# Editing a nanobody against a secretion system sorting domain protein

The target is a secretion system C-terminal sorting domain-containing protein from the Bacteroidota/Chlorobiota group.

Target sequence: MISSKHRNNQPEIPEKFSLKQNYPNPFNPITLIQFDIPKSGMVKLYIFDVTGRMIDVLVNEELSVGTYEYSFNAGELPSGVYFYKLESDGQKITKKMVLNK

Starting nanobody, numbered sequentially along the chain: EVQLVESGGGLVQAGGSLRLSCAASGSIFNLDLRRWYRQAPGKQRELVASITDGGYTKYVDSVKGRFTISRDNAENTLYLQMNSLKPEDTAVYYCWDLLYGPNTRDYWGQGTQVTVSS

All structures and binding effects here are computed from modelled interfaces, and none is measured.

## The CDR2 and CDR3 tyrosines and their partners in the interface

Is a candidate with threonine 52 to isoleucine and tyrosine 100 to isoleucine an improvement over the parent sequence? The binder's Thr52 rests on target Ile55, while its Tyr100 lies against target Tyr46, Phe48 and Met54 and hydrogen bonds to Lys85. No, it is predicted to be a long step backward. The model finds no reliable pose. Losing a ring that serves four target residues is a plausible cause, but either edit could be responsible.

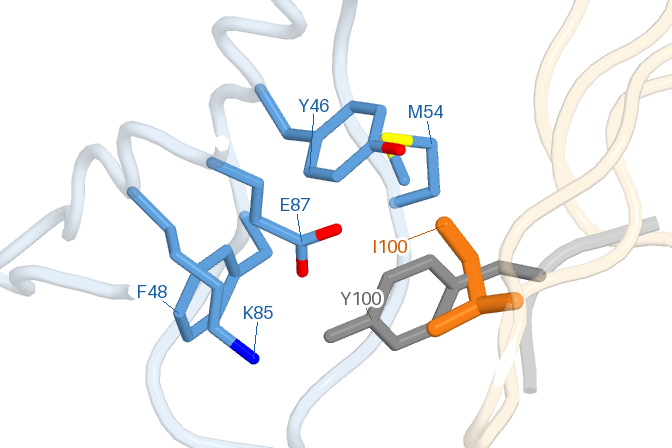
Tyrosine 100 to isoleucine, with the old side chain gray, the new one orange and target residues, including Tyr46, Phe48, Met54 and Lys85, blue. Only one of the repeated predictions is pictured each time, with dashes for its possible hydrogen bonds; the text goes by what most predictions agree on, which may be fewer bonds.

Does pairing tyrosine 56 to glutamate with tyrosine 100 to arginine leave binding intact? The binder's Tyr56 leans on target Leu77 and Pro78, and its Tyr100 on the patch around target Phe48. No, predicted binding is badly impaired. The complex has no dependable arrangement, perhaps because both edits put charges against largely nonpolar surfaces.

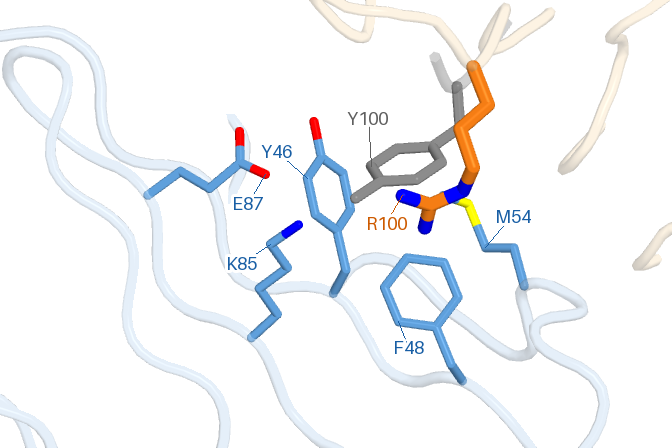
Tyrosine 100 to arginine, overlaid on the parent's pose near target Tyr46, Phe48, Met54 and Lys85.

Is tyrosine 56 to aspartate, on its own, positive, negative or null for affinity? It replaces the binder ring that touches target Leu77 and Pro78. Strongly negative, the prediction says. This one edit is enough to leave the pose uncertain, probably because a short, charged side chain cannot cover those greasy residues.

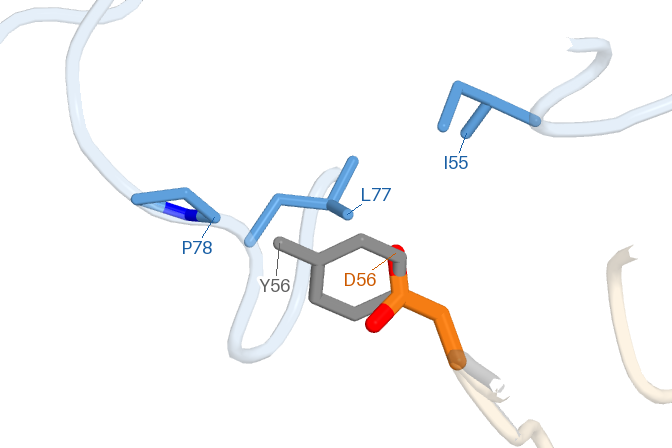
Tyrosine 56 to aspartate, overlaid on the parent's pose beside target Ile55, Leu77 and Pro78.

Are leucine 33 to alanine and tyrosine 100 to isoleucine good or bad together? The binder's Leu33 touches target Met54, Asp56 and Val57, and its Tyr100 also meets Met54, along with Tyr46, Phe48 and Lys85. Very bad for modelled binding. No convincing complex emerges. Both edits take bulk away from target Met54, which may leave it poorly covered.

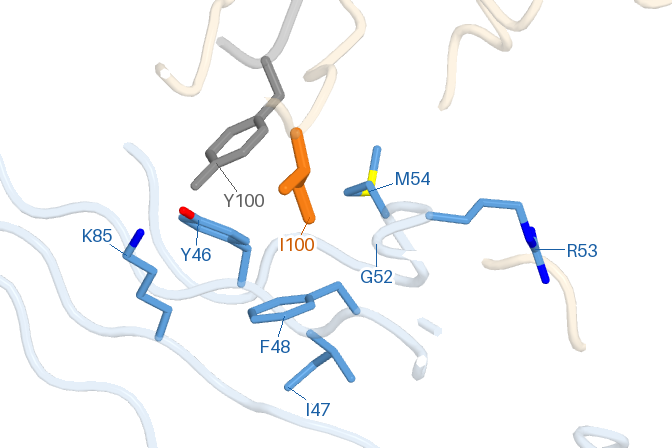
Tyrosine 100 to isoleucine among target residues including Tyr46, Phe48, Met54 and Lys85.

What is the verdict on leucine 98 to phenylalanine? The binder's Leu98 sits against target Tyr46 and Met54. Favourable: predicted binding improves, and this candidate becomes the parent sequence. Phe98 keeps both contacts and also reaches target Val57, suggesting that the broader ring fills nonpolar space that leucine left open.

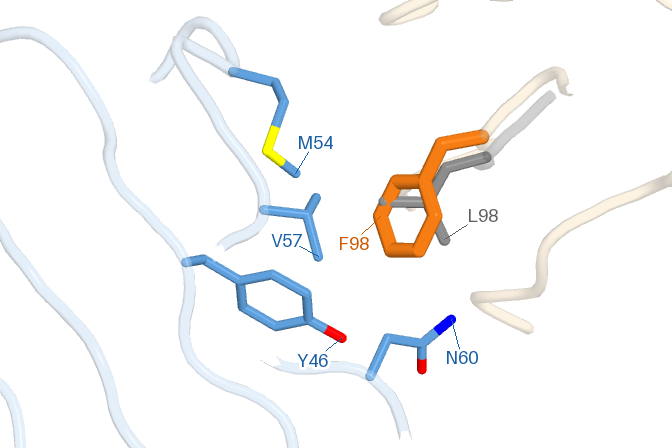
Leucine 98 to phenylalanine beside target Tyr46, Met54, Val57 and Asn60.

How does binding shift, if at all, with tyrosine 56 to alanine? In the current parent, the binder's Tyr56 rests on target Leu77. It shifts sharply downward in the prediction, and the model cannot place the nanobody with confidence. Alanine adds no charge, so the loss of the large side chain seems damaging in itself.

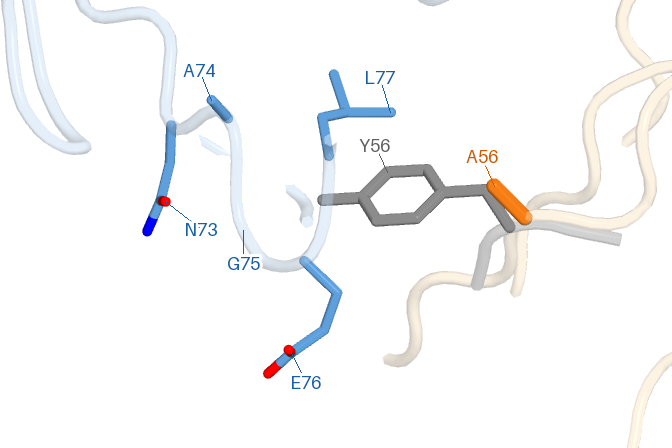
Tyrosine 56 to alanine near the target stretch from Asn73 to Leu77.

Do tyrosine 56 to serine and tyrosine 100 to phenylalanine improve on the parent sequence? These binder tyrosines touch target Leu77 and the Tyr46, Phe48 and Met54 patch, respectively. No, the pair is predicted to be far worse. The pose is again unresolved. Given the alanine result, shrinking binder position 56 could explain this, so it says little about Phe100.

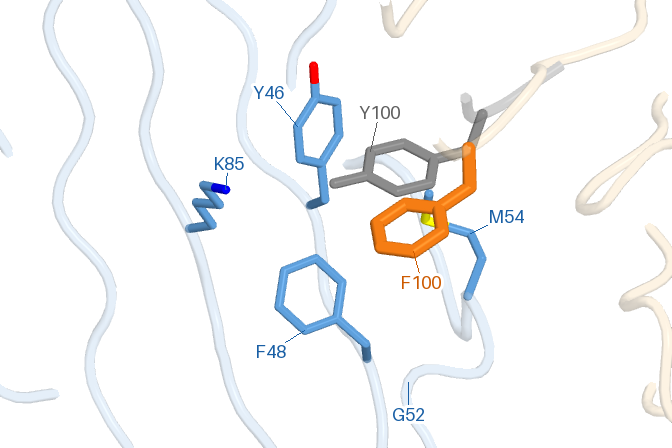
Tyrosine 100 to phenylalanine near target Tyr46, Phe48, Met54 and Lys85.

Does binding survive tyrosine 56 to asparagine together with phenylalanine 98 to valine? The binder's Tyr56 meets target Leu77, and its Phe98 spans target Tyr46, Met54 and Val57. No, modelled binding suffers heavily. No trustworthy pose remains, plausibly because two broad rings give way to much smaller side chains at once.

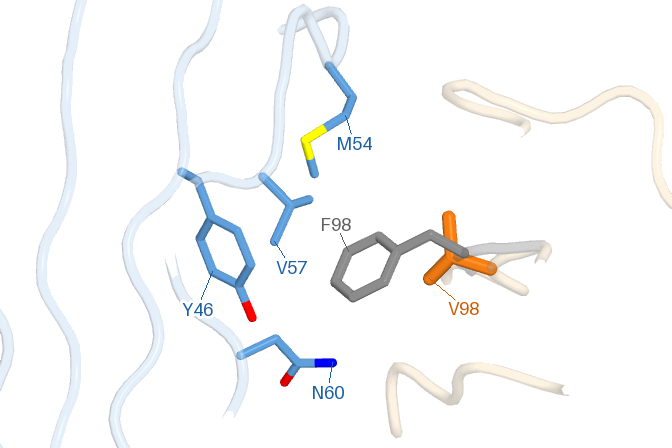
Phenylalanine 98 to valine, overlaid on the parent's pose with target Tyr46, Met54, Val57 and Asn60.

## CDR1 and CDR2 along target residues 52 to 57

How would you rate arginine 35 to methionine with glycine 54 to asparagine? The binder's Arg35 forms a salt bridge with target Asp56 and a hydrogen bond to the backbone of Val57, while its Gly54 only grazes target Arg53. Strongly negative for affinity, by prediction. The model settles on no clear complex. Methionine can supply neither of arginine's polar bonds, making it the likelier cause, though the edits are not separated.

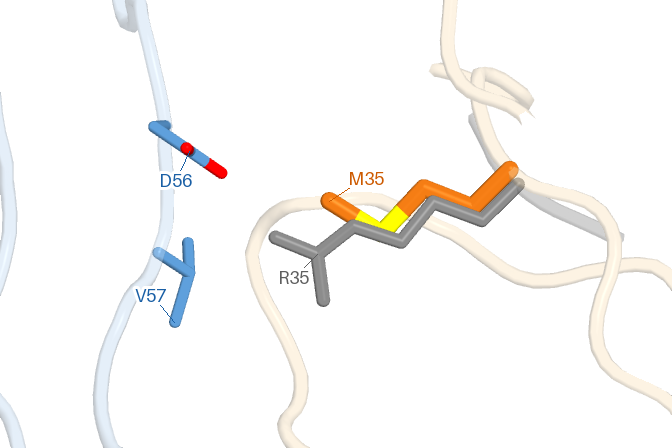
Arginine 35 to methionine, overlaid on the parent's pose next to target Asp56 and Val57.

Good or bad for binding: leucine 31 to asparagine with aspartate 32 to serine? The binder's Leu31 just brushes target Arg53, and its Asp32 has no consistent partner in this parent. Good, the model predicts, and both edits join the parent sequence. Asn31 hydrogen bonds to the backbone of target Gly52 and Met54 and lies against Arg53, while binder Thr104 gains contact with target Tyr46. Ser32 has no steady contact. An amide pairing with exposed backbone is an appealing explanation, but neither edit is tested alone.

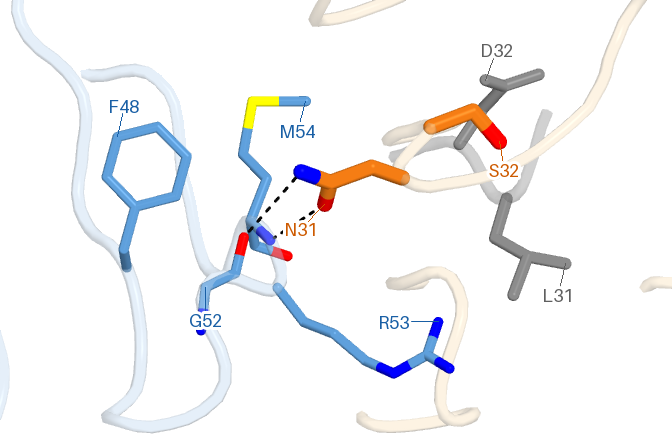
Leucine 31 to asparagine and aspartate 32 to serine, with target Phe48, Gly52, Arg53 and Met54.

What should we make of threonine 52 to methionine? The binder's Thr52 sits on target Ile55. Unfavourable, with much weaker predicted binding. Met52 touches both Ile55 and Leu77 on the target, but binder Asn31 no longer packs against target Arg53. The long side chain may crowd this spot and displace its neighbours, so an added contact need not be a gain.

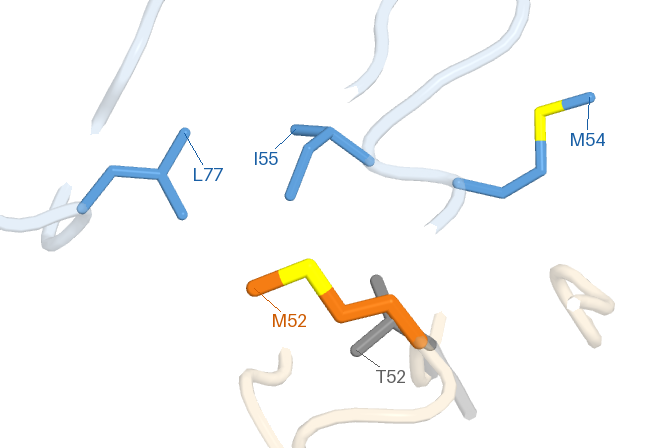
Threonine 52 to methionine near target Met54, Ile55 and Leu77.

Which way, if any, does arginine 35 to isoleucine move binding? The binder's Arg35 still bonds to target Asp56 and the Val57 backbone. Steeply downward, as modelled, with no credible pose. This edit stands alone, and like methionine, isoleucine is nonpolar, which supports the idea that the site needs arginine's charge and hydrogen bonding.

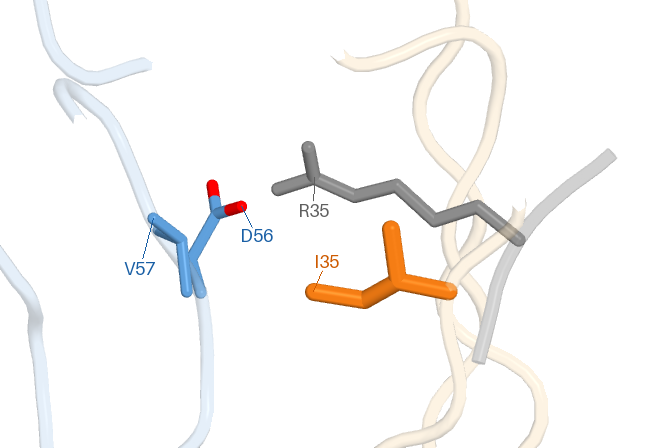
Arginine 35 to isoleucine beside target Asp56 and Val57.

## Around target Ile55 and Asn60

Is tyrosine 56 to leucine with aspartate 106 to histidine an improvement? The binder's Tyr56 touches target Leu77, and its Asp106 hydrogen bonds to target Asn60. No, it is a predicted step backward. Leu56 still reaches Leu77, but His106 hardly meets Asn60, and a backbone hydrogen bond between binder Thr104 and target Lys44 disappears. The drop is milder than with the other replacements for Tyr56, hinting that nonpolar bulk partly substitutes for the ring. The lost polar bonds may account for some of the cost.

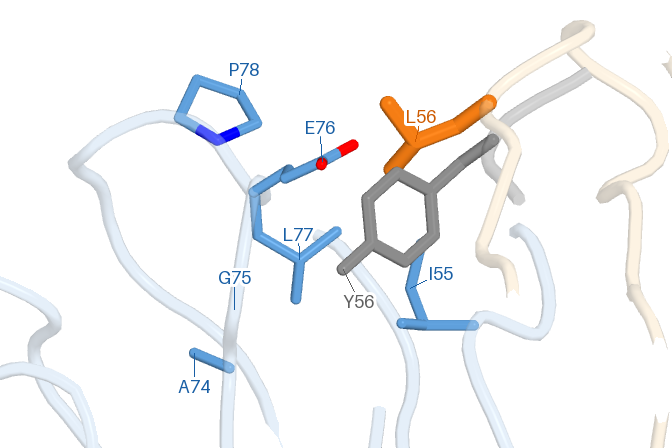
Tyrosine 56 to leucine near target Ile55, Ala74, Leu77 and Pro78.

Does threonine 52 to serine leave binding intact? The binder's Thr52 has target Ile55 as its partner. Yes, and it is predicted to improve it, so the edit is carried forward. Ser52 keeps that contact, binder Tyr56 now reaches target Ile55, and binder Asn31 packs against target Met54, although the bond from binder Thr104 to target Lys44 is lost. Considering methionine's result, a smaller residue probably lets the surrounding loops settle closer.

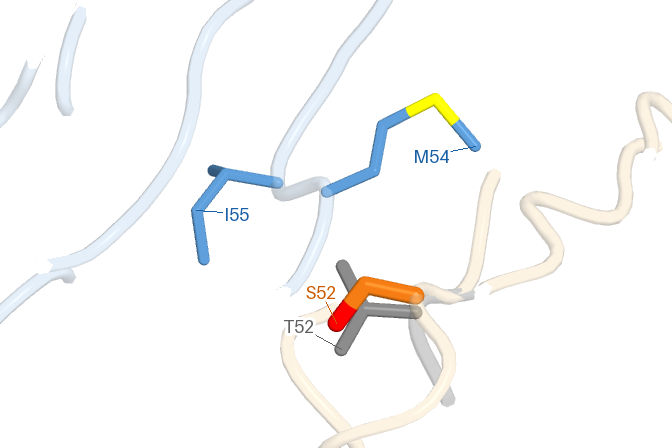
Threonine 52 to serine beside target Met54 and Ile55.

Would you rate glycine 54 to valine positive, negative or null? The binder's Gly54 makes only glancing contact with target Arg53. Null for predicted affinity, most likely, so the parent sequence stays. Val54 presses on target Arg53, and binder Asp53 forms a salt bridge with that arginine. Binder Lys58 picks up target Met1 but loses its hydrogen bond to the target's Asn73 backbone. The gains and the loss may cancel.

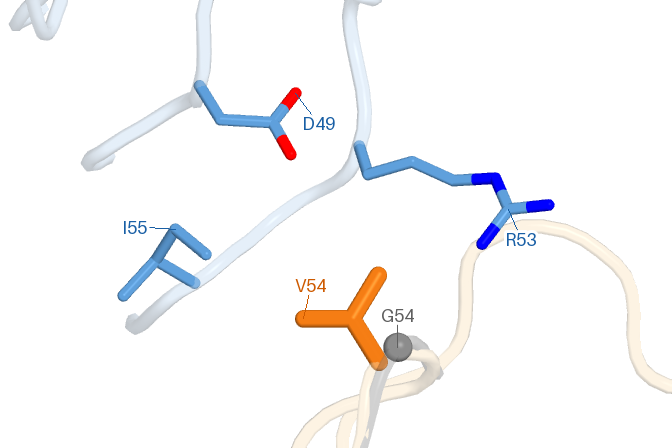
Glycine 54 to valine near target Asp49, Arg53 and Ile55.

Is leucine 33 to isoleucine good or bad? In this parent, the binder's Leu33 lies on target Asp56 and Val57. Neither, according to the model, and the edit is not kept. Ile33 retains target Asp56 and trades Val57 for Met54 and Ile55, apparently an even exchange between side chains of equal size.

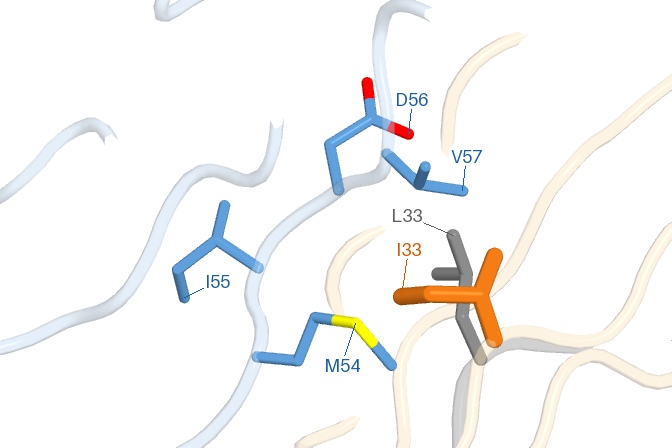
Leucine 33 to isoleucine along target Met54, Ile55, Asp56 and Val57.

And what is the verdict on leucine 33 to valine with glycine 54 to valine? The binder's Leu33 contacts target Asp56 and Val57, and its Gly54 skims target Arg53. Favourable: computed binding improves, and both edits are kept. Val33 sits on target Met54 and Asp56, and Val54 on target Arg53. Binder Tyr56 gains contact with target Asp56 and Ala74 and hydrogen bonds to the Asn73 backbone, while binder Lys58 loses its bond there. Val54 alone made no clear difference, so the benefit probably comes from Val33 or the combination, perhaps through a closer fit.

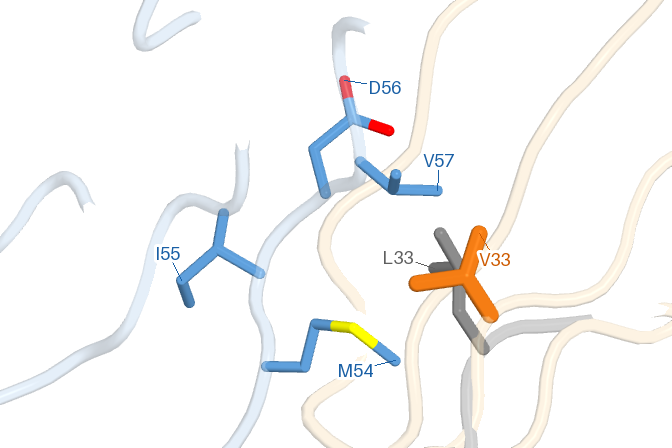
Leucine 33 to valine along target Met54, Ile55, Asp56 and Val57.

## What this target wants from a binder

That last candidate is the best overall, with a confidently modelled interface and far better predicted binding than the start. It carries Asn31, Ser32, Val33, Ser52, Val54 and Phe98.

Final sequence: EVQLVESGGGLVQAGGSLRLSCAASGSIFNNSVRRWYRQAPGKQRELVASISDVGYTKYVDSVKGRFTISRDNAENTLYLQMNSLKPEDTAVYYCWDFLYGPNTRDYWGQGTQVTVSS

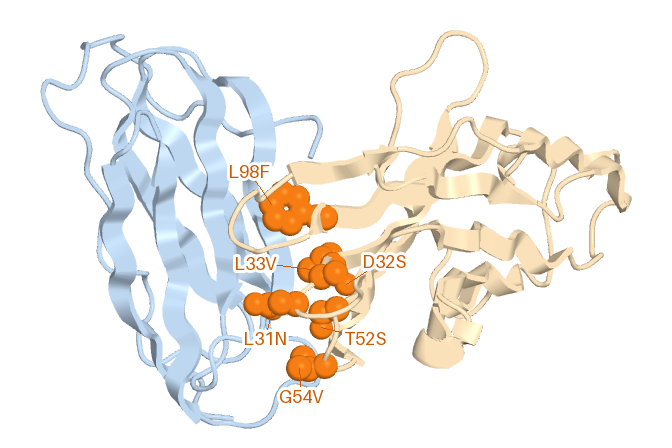
The whole final complex, with the target pale blue, the binder pale orange and side chains that differ from the start as orange spheres.

The predictions favor aromatic rings over the target's nonpolar patches. Binder Tyr56 covers target Ile55, Phe72, Ala74 and Leu77, and binder Phe98 does better than leucine against target Tyr46, Met54 and Val57. Binder Tyr100, on target Tyr46, Phe48 and Met54 and bonded to Lys85, also looks worth keeping, although it is never edited alone.

They also favor matched polar partners: binder Arg35 and Lys58 for target Asp56, binder Asp53 for target Arg53, binder Asn31 for the backbone of target Gly52 and Met54, and binder Asp106 for target Asn60. Of these, only Arg35 is tested by a single edit.

Compact residues suit binder position 52, where serine does best, and apparently position 33, where valine helps in company with Val54. The predictions warn against small or charged side chains at binder position 56, nonpolar ones at 35 and extra bulk at 52.